# Nanobody substitutions against a TonB C-terminal domain

The target is the TonB C-terminal domain-containing protein of Acidihalobacter ferrooxydans.

Target sequence: MPGVIQQERAHRVAMYMREVDGILGHSLRIQRVQDEAAKMKEAGHPVPLSTGWCDAVAVVRYDGKVVGVRDTQCASQELESEMRRAIMNASPLPPPPLIDHKEAYVYVRLYAPVATPGVDGN

Starting nanobody, numbered sequentially along the chain: EVQLVESGGGLVQPGGSLRLSCTASGMIYSDNRMGWYRQAPGNQRELAATIPEYGIPYYADSVKGRFTISRDKNTVYLQMNSLKPEDTAVYYCHLRDVSFTEGASNYWGQGTQVTVSS

Structure prediction before any mutation:
Amino acid sequence: MPGVIQQERAHRVAMYMREVDGILGHSLRIQRVQDEAAKMKEAGHPVPLSTGWCDAVAVVRYDGKVVGVRDTQCASQELESEMRRAIMNASPLPPPPLIDHKEAYVYVRLYAPVATPGVDGN
Amino acid sequence: EVQLVESGGGLVQPGGSLRLSCTASGMIYSDNRMGWYRQAPGNQRELAATIPEYGIPYYADSVKGRFTISRDKNTVYLQMNSLKPEDTAVYYCHLRDVSFTEGASNYWGQGTQVTVSS
């Protein structure tokens, strides 16, 4: 039977990660609006953004400052760039639990939705 | 201790199919990715496909449309269709597990040979 302390620690991490997922989802939405507008201005017409799943590991200091993004893997390089910016722009995040003067490794998995129909079929 | 057990390799003719499977056992955190890497003689080990526990898989361009990765908890499958001689390699099961306090850990299977030859 897992110990009560181990269950409590896992619960605290799970709650933290749900909170961070919400914050990062919002940050990604903002980033995608900005990127779509910038691409439209440069091109003179709408340019669809890539869609798909993204995985990354956010490195979060004990006080919530994001000090790095590791191991980004997304459906495209464009999404990888957006994901990194969205994570960094969300700094500071809430202070991670279980961390004292060190860094947490926060697994992030987000979906970047279809903004317009794409030719490549993301 | 984490262990990866692979099966399903073999010899097949071009255009044929194989199905690989891999089961992970031992201590596994909830934030992980399983997949398959391959290494042909004289080449570096390269990603073929990877899939998180819940979500959409990722594929290398060289296998898109021909390979399908799927997963049921700690078991990952690779369906390989329309096989080409270029797919000949040792295929390694891979588990990437992320610890909130300790970082990422990578685990590898012993490898299974896939040979595509007339």

Nothing here is measured: all structures and outcomes come from computational prediction.

## Mutant 1

Q: The starting nanobody is the first baseline. Its S30 (CDR1) has no steady contact, and S99 (CDR3) grazes target Y105. Is the S30F/S99W mutant predicted to bind more tightly?

A: No, far less tightly. The model cannot place it reliably, perhaps because one or both large rings crowd positions that suit serine.

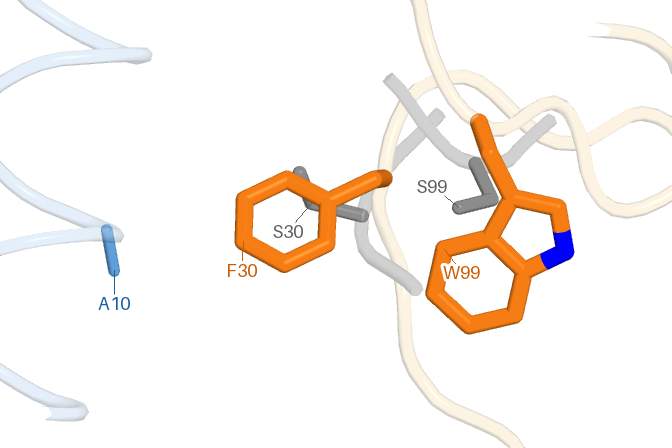
S30F and S99W overlaid on the baseline pose near target A10, with old side chains gray, new ones orange and target residues blue. Dashes in these pictures mark polar contacts in a single prediction; only those that persist from model to model count as bonds in the text.

## Mutant 2

Q: In CDR2, T50 brushes target Q73, and Y54 makes a backbone hydrogen bond to target R109. Is T50R/Y54G predicted to gain affinity?

A: No, predicted affinity falls, and the binding position is uncertain. Arginine may be too long here, or glycine may loosen the loop.

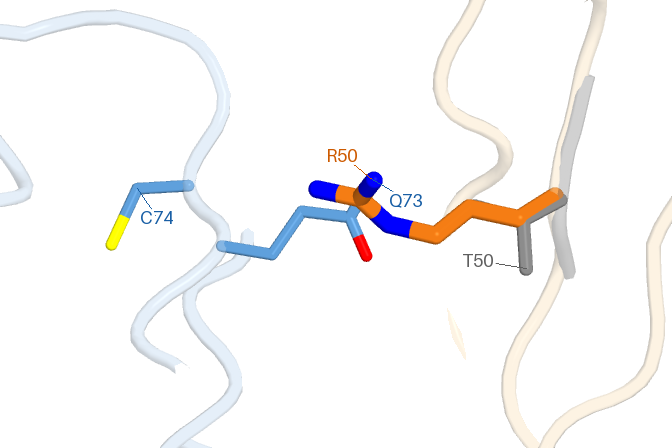
T50R overlaid on the baseline pose beside target Q73 and C74.

## Mutant 3

Q: D31 (CDR1) rests against target Y107, and I56 (CDR2) against target W53. What is the predicted effect of D31M/I56Y on binding?

A: Positive, so this becomes the baseline. Both new residues keep those partners, though binder R33 loses its hydrogen bond to target Q73. Methionine probably suits an aromatic face better than aspartate does, and tyrosine offers tryptophan a broader surface. Either could explain the gain.

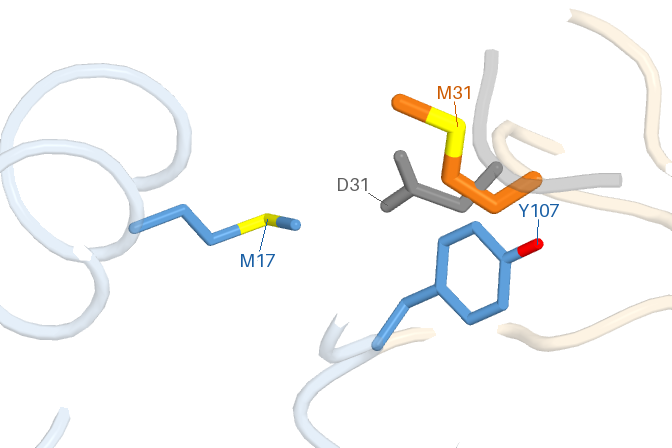
D31M with target M17 and Y107.

## Mutant 4

Q: In CDR2, P52 lightly touches target D55 and Y107, while P57 has no lasting contact. Which way is P52D/P57I predicted to shift affinity?

A: Neither way, and the baseline stays. I57 finds no partner. Binder D52 and E53 form salt bridges with target R109, and binder Y37 hydrogen-bonds to target Q73. However, binder Y54 and V98 lose contacts, and R96 trades its salt bridge with target D71 for a backbone hydrogen bond. Gains and losses appear to cancel.

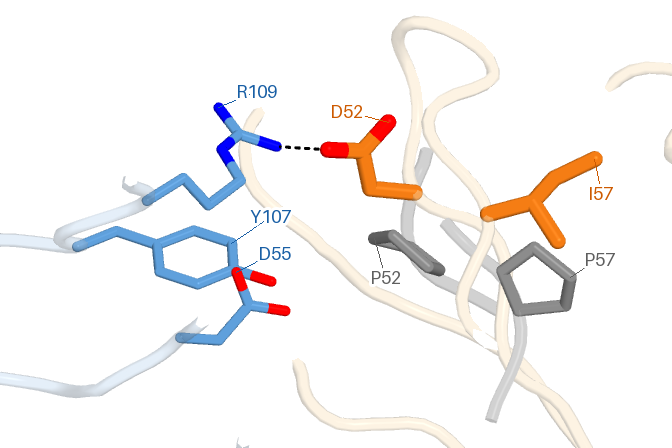
P52D and P57I with target D55, Y107 and R109.

## Mutant 5

Q: In CDR3, R96 forms salt bridges with target D55 and D71, and G103 skims target Y105. Assume R96G/G103V is introduced. Is binding predicted to drop?

A: Yes, sharply, and no dependable complex emerges. Glycine leaves two acidic groups without this positive partner, a likely cost, though valine may also strain the loop.

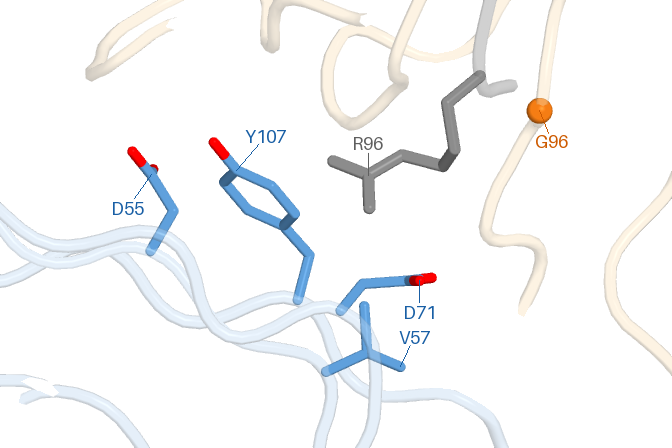
R96G with target D55, V57, D71 and Y107.

## Mutant 6

Q: Binder V98 leans on target V57. F100 fills a hydrophobic pocket of target V13, Y16, P96, P97, I99 and A104, and its backbone hydrogen-bonds to that of target Y105. Is V98R/F100L predicted to be the better binder?

A: No, it is predicted far worse, with no trustworthy placement. Arginine brings charge and bulk to a nonpolar contact, and leucine may fit the pocket poorly.

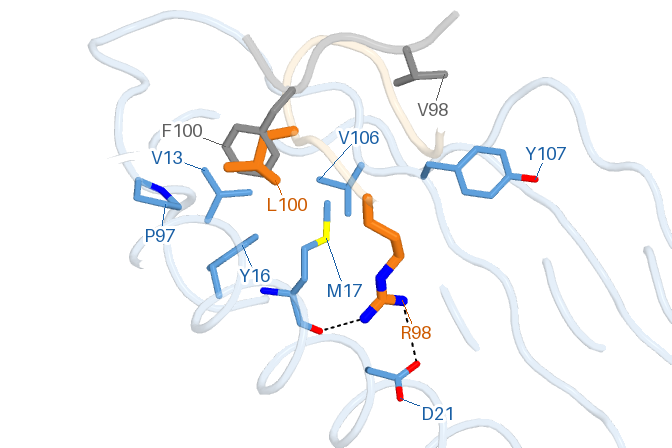
V98R and F100L with target V13, Y16, M17, P97 and Y107.

## Mutant 7

Q: Binder S99 grazes target Y105, next to F100 in the pocket. Is the S99P/F100Y mutant predicted to bind more tightly than the baseline?

A: No, far less tightly, and its position is unresolved. Proline could distort the backbone pairing with target Y105, or tyrosine could force a hydroxyl into nonpolar surroundings.

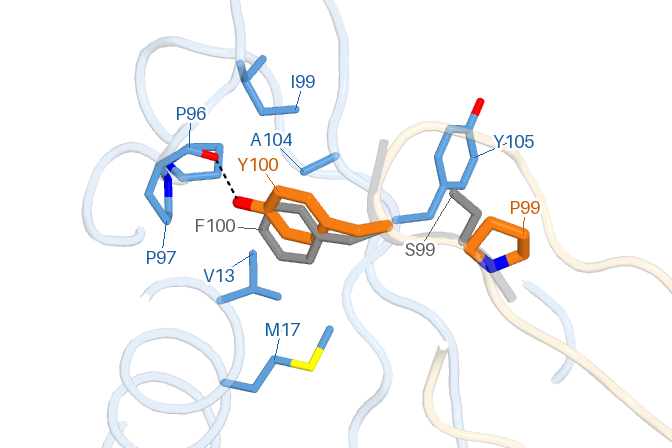
S99P and F100Y with target V13, P96, P97, A104 and Y105.

## Mutant 8

Q: Binder P52 just reaches target D55 and Y107, and N106 (CDR3) has no steady contact. Is P52D/N106D predicted to gain affinity?

A: Yes, predicted affinity improves greatly, giving a new baseline. The nanobody shifts: its R33 now lies against target W53 and hydrogen-bonds to Y107, while framework Y37 hydrogen-bonds to target Q73. Binder Y54, Y56 and Y58 lose their respective contacts with target R109, W53 and C74.

D52 only brushes target R109, and D106 sits near the like charge of target D71, so their own contacts do not explain the gain. The shift may. Since P52D with P57I is neutral, P52D cannot simply take the credit.

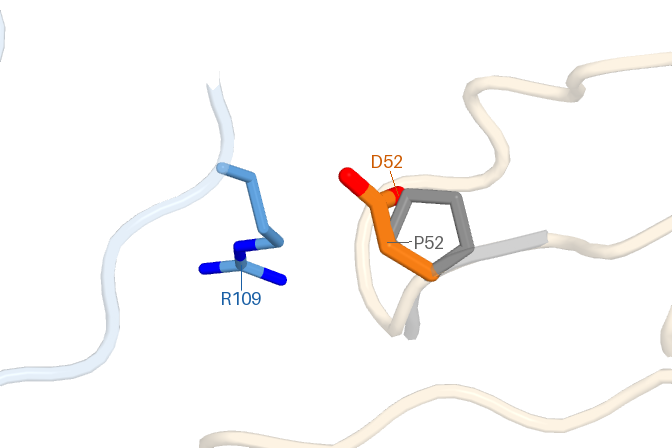
P52D near target R109, with the old binder overlaid on the new pose.

## Mutant 9

Q: Binder M31 now contacts target M17 and Y107, and E53 (CDR2) forms a salt bridge with target R109. What is the predicted effect of M31N/E53Q?

A: Negative. N31 keeps both neighbors, Q53 makes only a hydrogen bond to target R109, and binder Y37 loses its bond to target Q73. A polar amide on a greasy patch and a lost charge pair are both plausible costs.

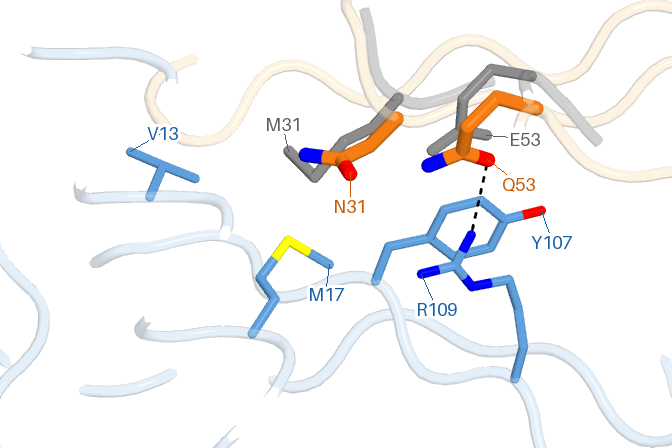
M31N and E53Q with target V13, M17, Y107 and R109.

## Mutant 10

Q: Binder S99 still skims target Y105, and the pocket around F100 now includes target M17. Which way is S99Y/F100N predicted to shift affinity?

A: Steeply downward, with no reliable docking. Asparagine is probably too polar for the pocket, and tyrosine may crowd position 99.

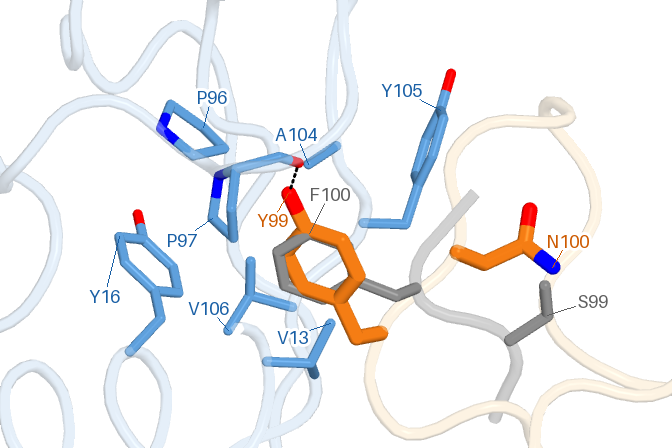
S99Y and F100N with target V13, Y16, P97, A104 and Y105.

## Mutant 11

Q: Binder R96 forms a salt bridge with target D55, hydrogen-bonds to the D71 backbone and lies against D71, Q73 and Y107. Binder T101 brushes target I99 and Y105. Assume R96K/T101I is introduced. Is binding predicted to drop?

A: Yes, severely, and the complex is poorly defined. Lysine keeps the charge but lacks arginine's flat group with several hydrogen-bond donors. That may matter, although T101I could also be responsible.

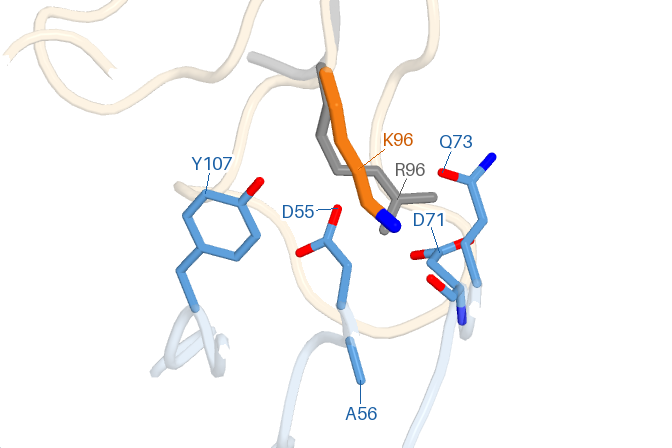
R96K overlaid on the baseline pose among target D55, D71, Q73 and Y107.

## Mutant 12

Q: Binder M31 sits against target M17 and Y107, while F100 occupies the pocket and pairs with the target Y105 backbone. Is M31F/F100P predicted to be the better binder?

A: No, it is predicted far worse. F31 adds target V13 and A14, and binder T101 reaches target H101, but binder Y37 loses its bond to target Q73. P100 keeps the backbone bond and none of the pocket packing, which probably outweighs the additions.

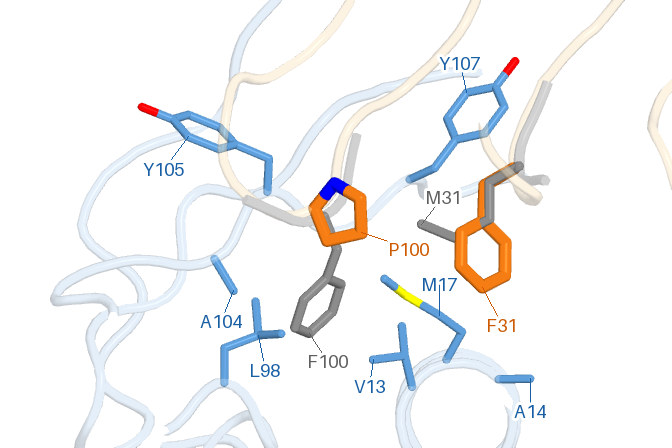
M31F and F100P with target V13, A14, M17, Y105 and Y107.

## Mutant 13

Q: Binder Y56 has no steady partner in this baseline, and F100 contacts the pocket broadly. Is the Y56R/F100I mutant predicted to bind more tightly?

A: Yes, more tightly, and it becomes the baseline. R56 forms a salt bridge with target D21 and lies against Y111, despite the nearby positive R109. I100 keeps target V13, P97, A104 and the backbone bond.

Binder R96 loses its packing against target D71, but CDR1 gains: S30 touches target V13 and hydrogen-bonds to the A10 backbone, and M31 reaches target V106. The salt bridge may help, and the smaller isoleucine may let CDR1 settle closer.

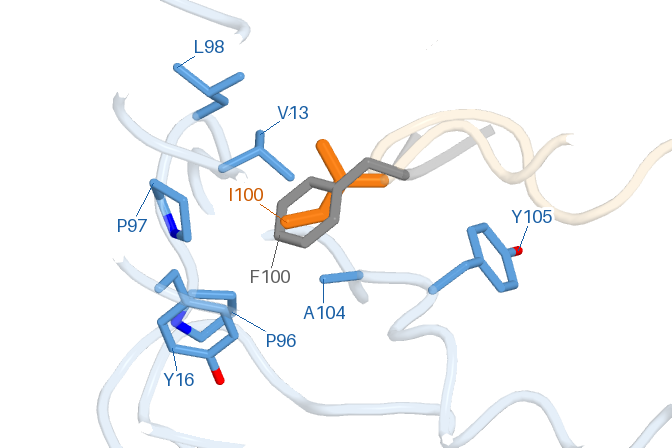
F100I with target V13, Y16, P97, A104 and Y105.

## Mutant 14

Q: Binder T101 lightly touches target L98, I99 and Y105, and G103 grazes Y105. Is T101D/G103T predicted to gain affinity?

A: No, predicted affinity falls steeply, with no convincing placement. Aspartate may be unwelcome beside nonpolar residues. Alternatively, CDR3 may need glycine at 103, which would also fit mutant 5.

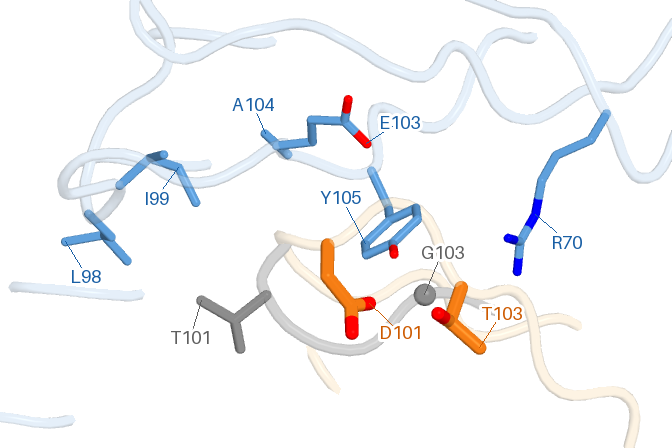
T101D and G103T overlaid on the baseline pose near target L98, I99 and Y105.

## Mutant 15

Q: Binder D52 now hydrogen-bonds to target Y111, and V98 rests on target Y107. What is the predicted effect of D52Y/V98I?

A: Negative, strongly so, and the model finds no dependable fit. Both substitutions add bulk where space may be tight, and tyrosine removes a negative charge near target R109.

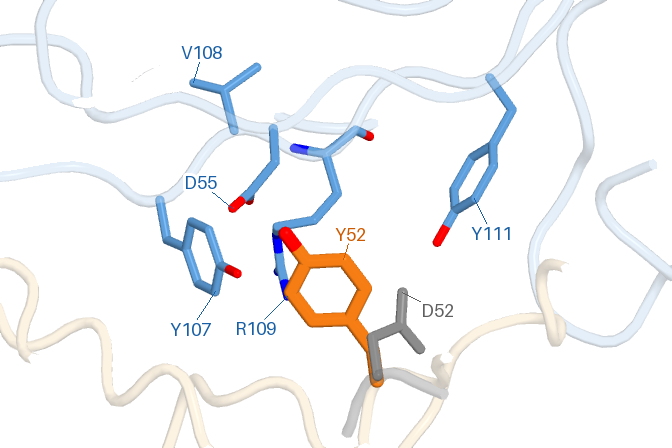
D52Y overlaid on the baseline pose near target D55, Y107, R109 and Y111.

## Mutant 16

Q: Binder Y54 lies against target D21 and hydrogen-bonds to it, while I100 contacts target V13, P97 and A104. Which way is Y54N/I100S predicted to shift affinity?

A: Far downward. N54 has no steady partner, and S100 keeps only the backbone bond. Binder A104 reaches target D71, but the CDR1 contacts gained in mutant 13 vanish. Both new side chains seem too short to replace the lost packing.

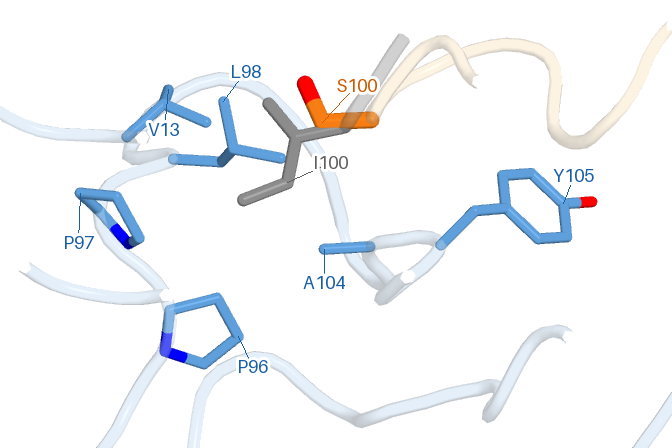
I100S with target V13, P97, A104 and Y105.

## Mutant 17

Q: Binder R56 engages target D21 and Y111 close to R109, and I100 sits in the pocket. Assume R56I/I100F, restoring both starting residues, is introduced. Is binding predicted to drop?

A: Yes, it is predicted to drop. F100 regains its broad contacts, and binder R33 and R96 add packing against target D55 and D71, respectively. But I56 finds no partner, binder S30 loses target A10 and V13, and M31 loses V13. Fuller pocket contact apparently cannot repay the lost salt bridge and CDR1 contacts.

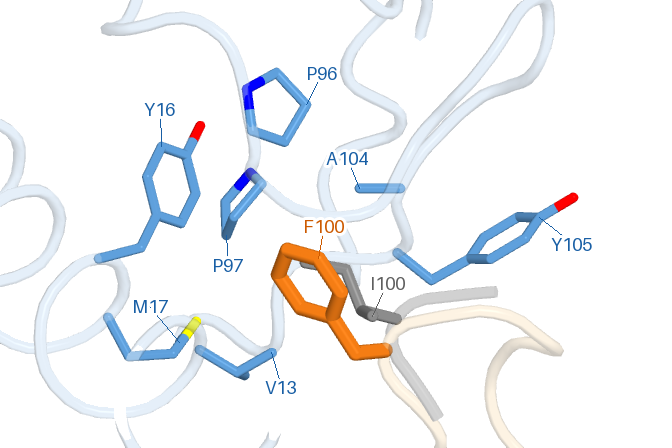
I100F with target V13, Y16, M17, P97 and Y105.

## Mutant 18

Q: Binder R56 pairs with target D21 and lies against Y111, while I100 contacts target V13, P97 and A104. Is R56W/I100T predicted to be the better binder?

A: No, it is predicted far worse. W56 merely grazes target Y111, and T100 keeps only target V13 and the backbone bond. Binder T101 reaches target H101, but the CDR1 gains of mutant 13 disappear. Tryptophan cannot replace the charge pair, and threonine, though branched like isoleucine, is probably too small and polar.

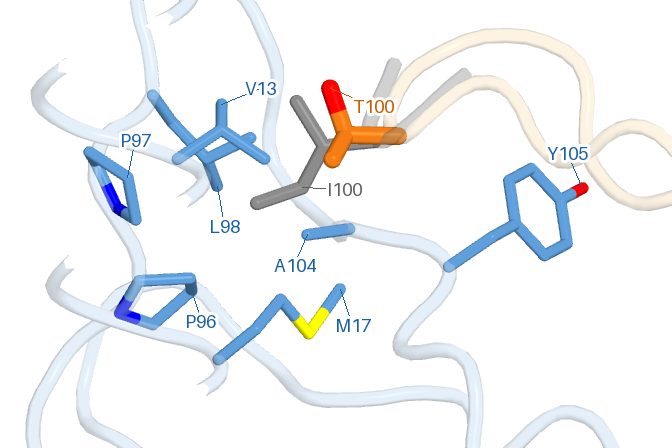
I100T with target V13, P97, A104 and Y105.

## The final design and what the target favors

Mutant 13 is the best overall, predicted to bind far better than the starting nanobody through a confidently modelled interface. It carries D31M, P52D, I56R, F100I and N106D.

Final sequence: EVQLVESGGGLVQPGGSLRLSCTASGMIYSMNRMGWYRQAPGNQRELAATIDEYGRPYYADSVKGRFTISRDKNTVYLQMNSLKPEDTAVYYCHLRDVSITEGASDYWGQGTQVTVSS

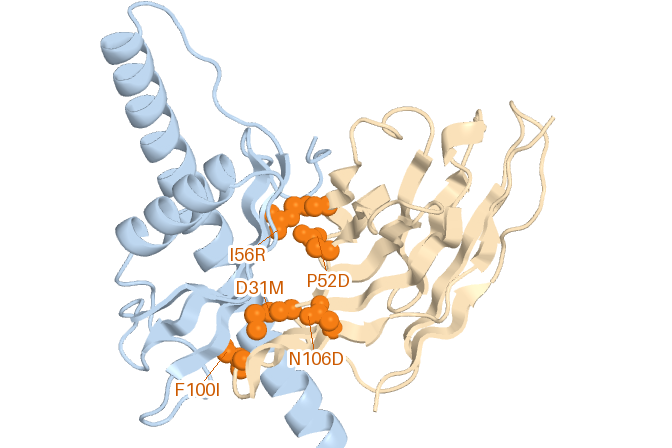
The final complex, with the target pale blue, the binder pale orange and side chains that differ from the start as orange spheres.

Every mutant pairs two substitutions, so preferences at single positions remain inferences.

The predictions favor a hydrophobic anchor at binder position 100, packed against target V13, P97 and A104, with its backbone bonded to target Y105. Isoleucine and phenylalanine both serve, but the leucine mutant, which also carries V98R, does not. In CDR1, they favor methionine at 31 against target M17 and Y107, and serine at 30 beside target A10.

Around this core they favor matched charges: binder R33 and R96 with target D55, binder E53 with target R109, and binder R56 with target D21. Binder D52, Y54 and Y37 add hydrogen bonds to target Y111, D21 and Q73, respectively, while binder L47 and Y58 cover target W53.

The predictions argue against polar residues or proline at binder position 100, replacing R96 even with lysine, and enlarging V98. They also caution against changing binder S99, T101 or G103, which make little contact yet may shape the loop that presents the anchor.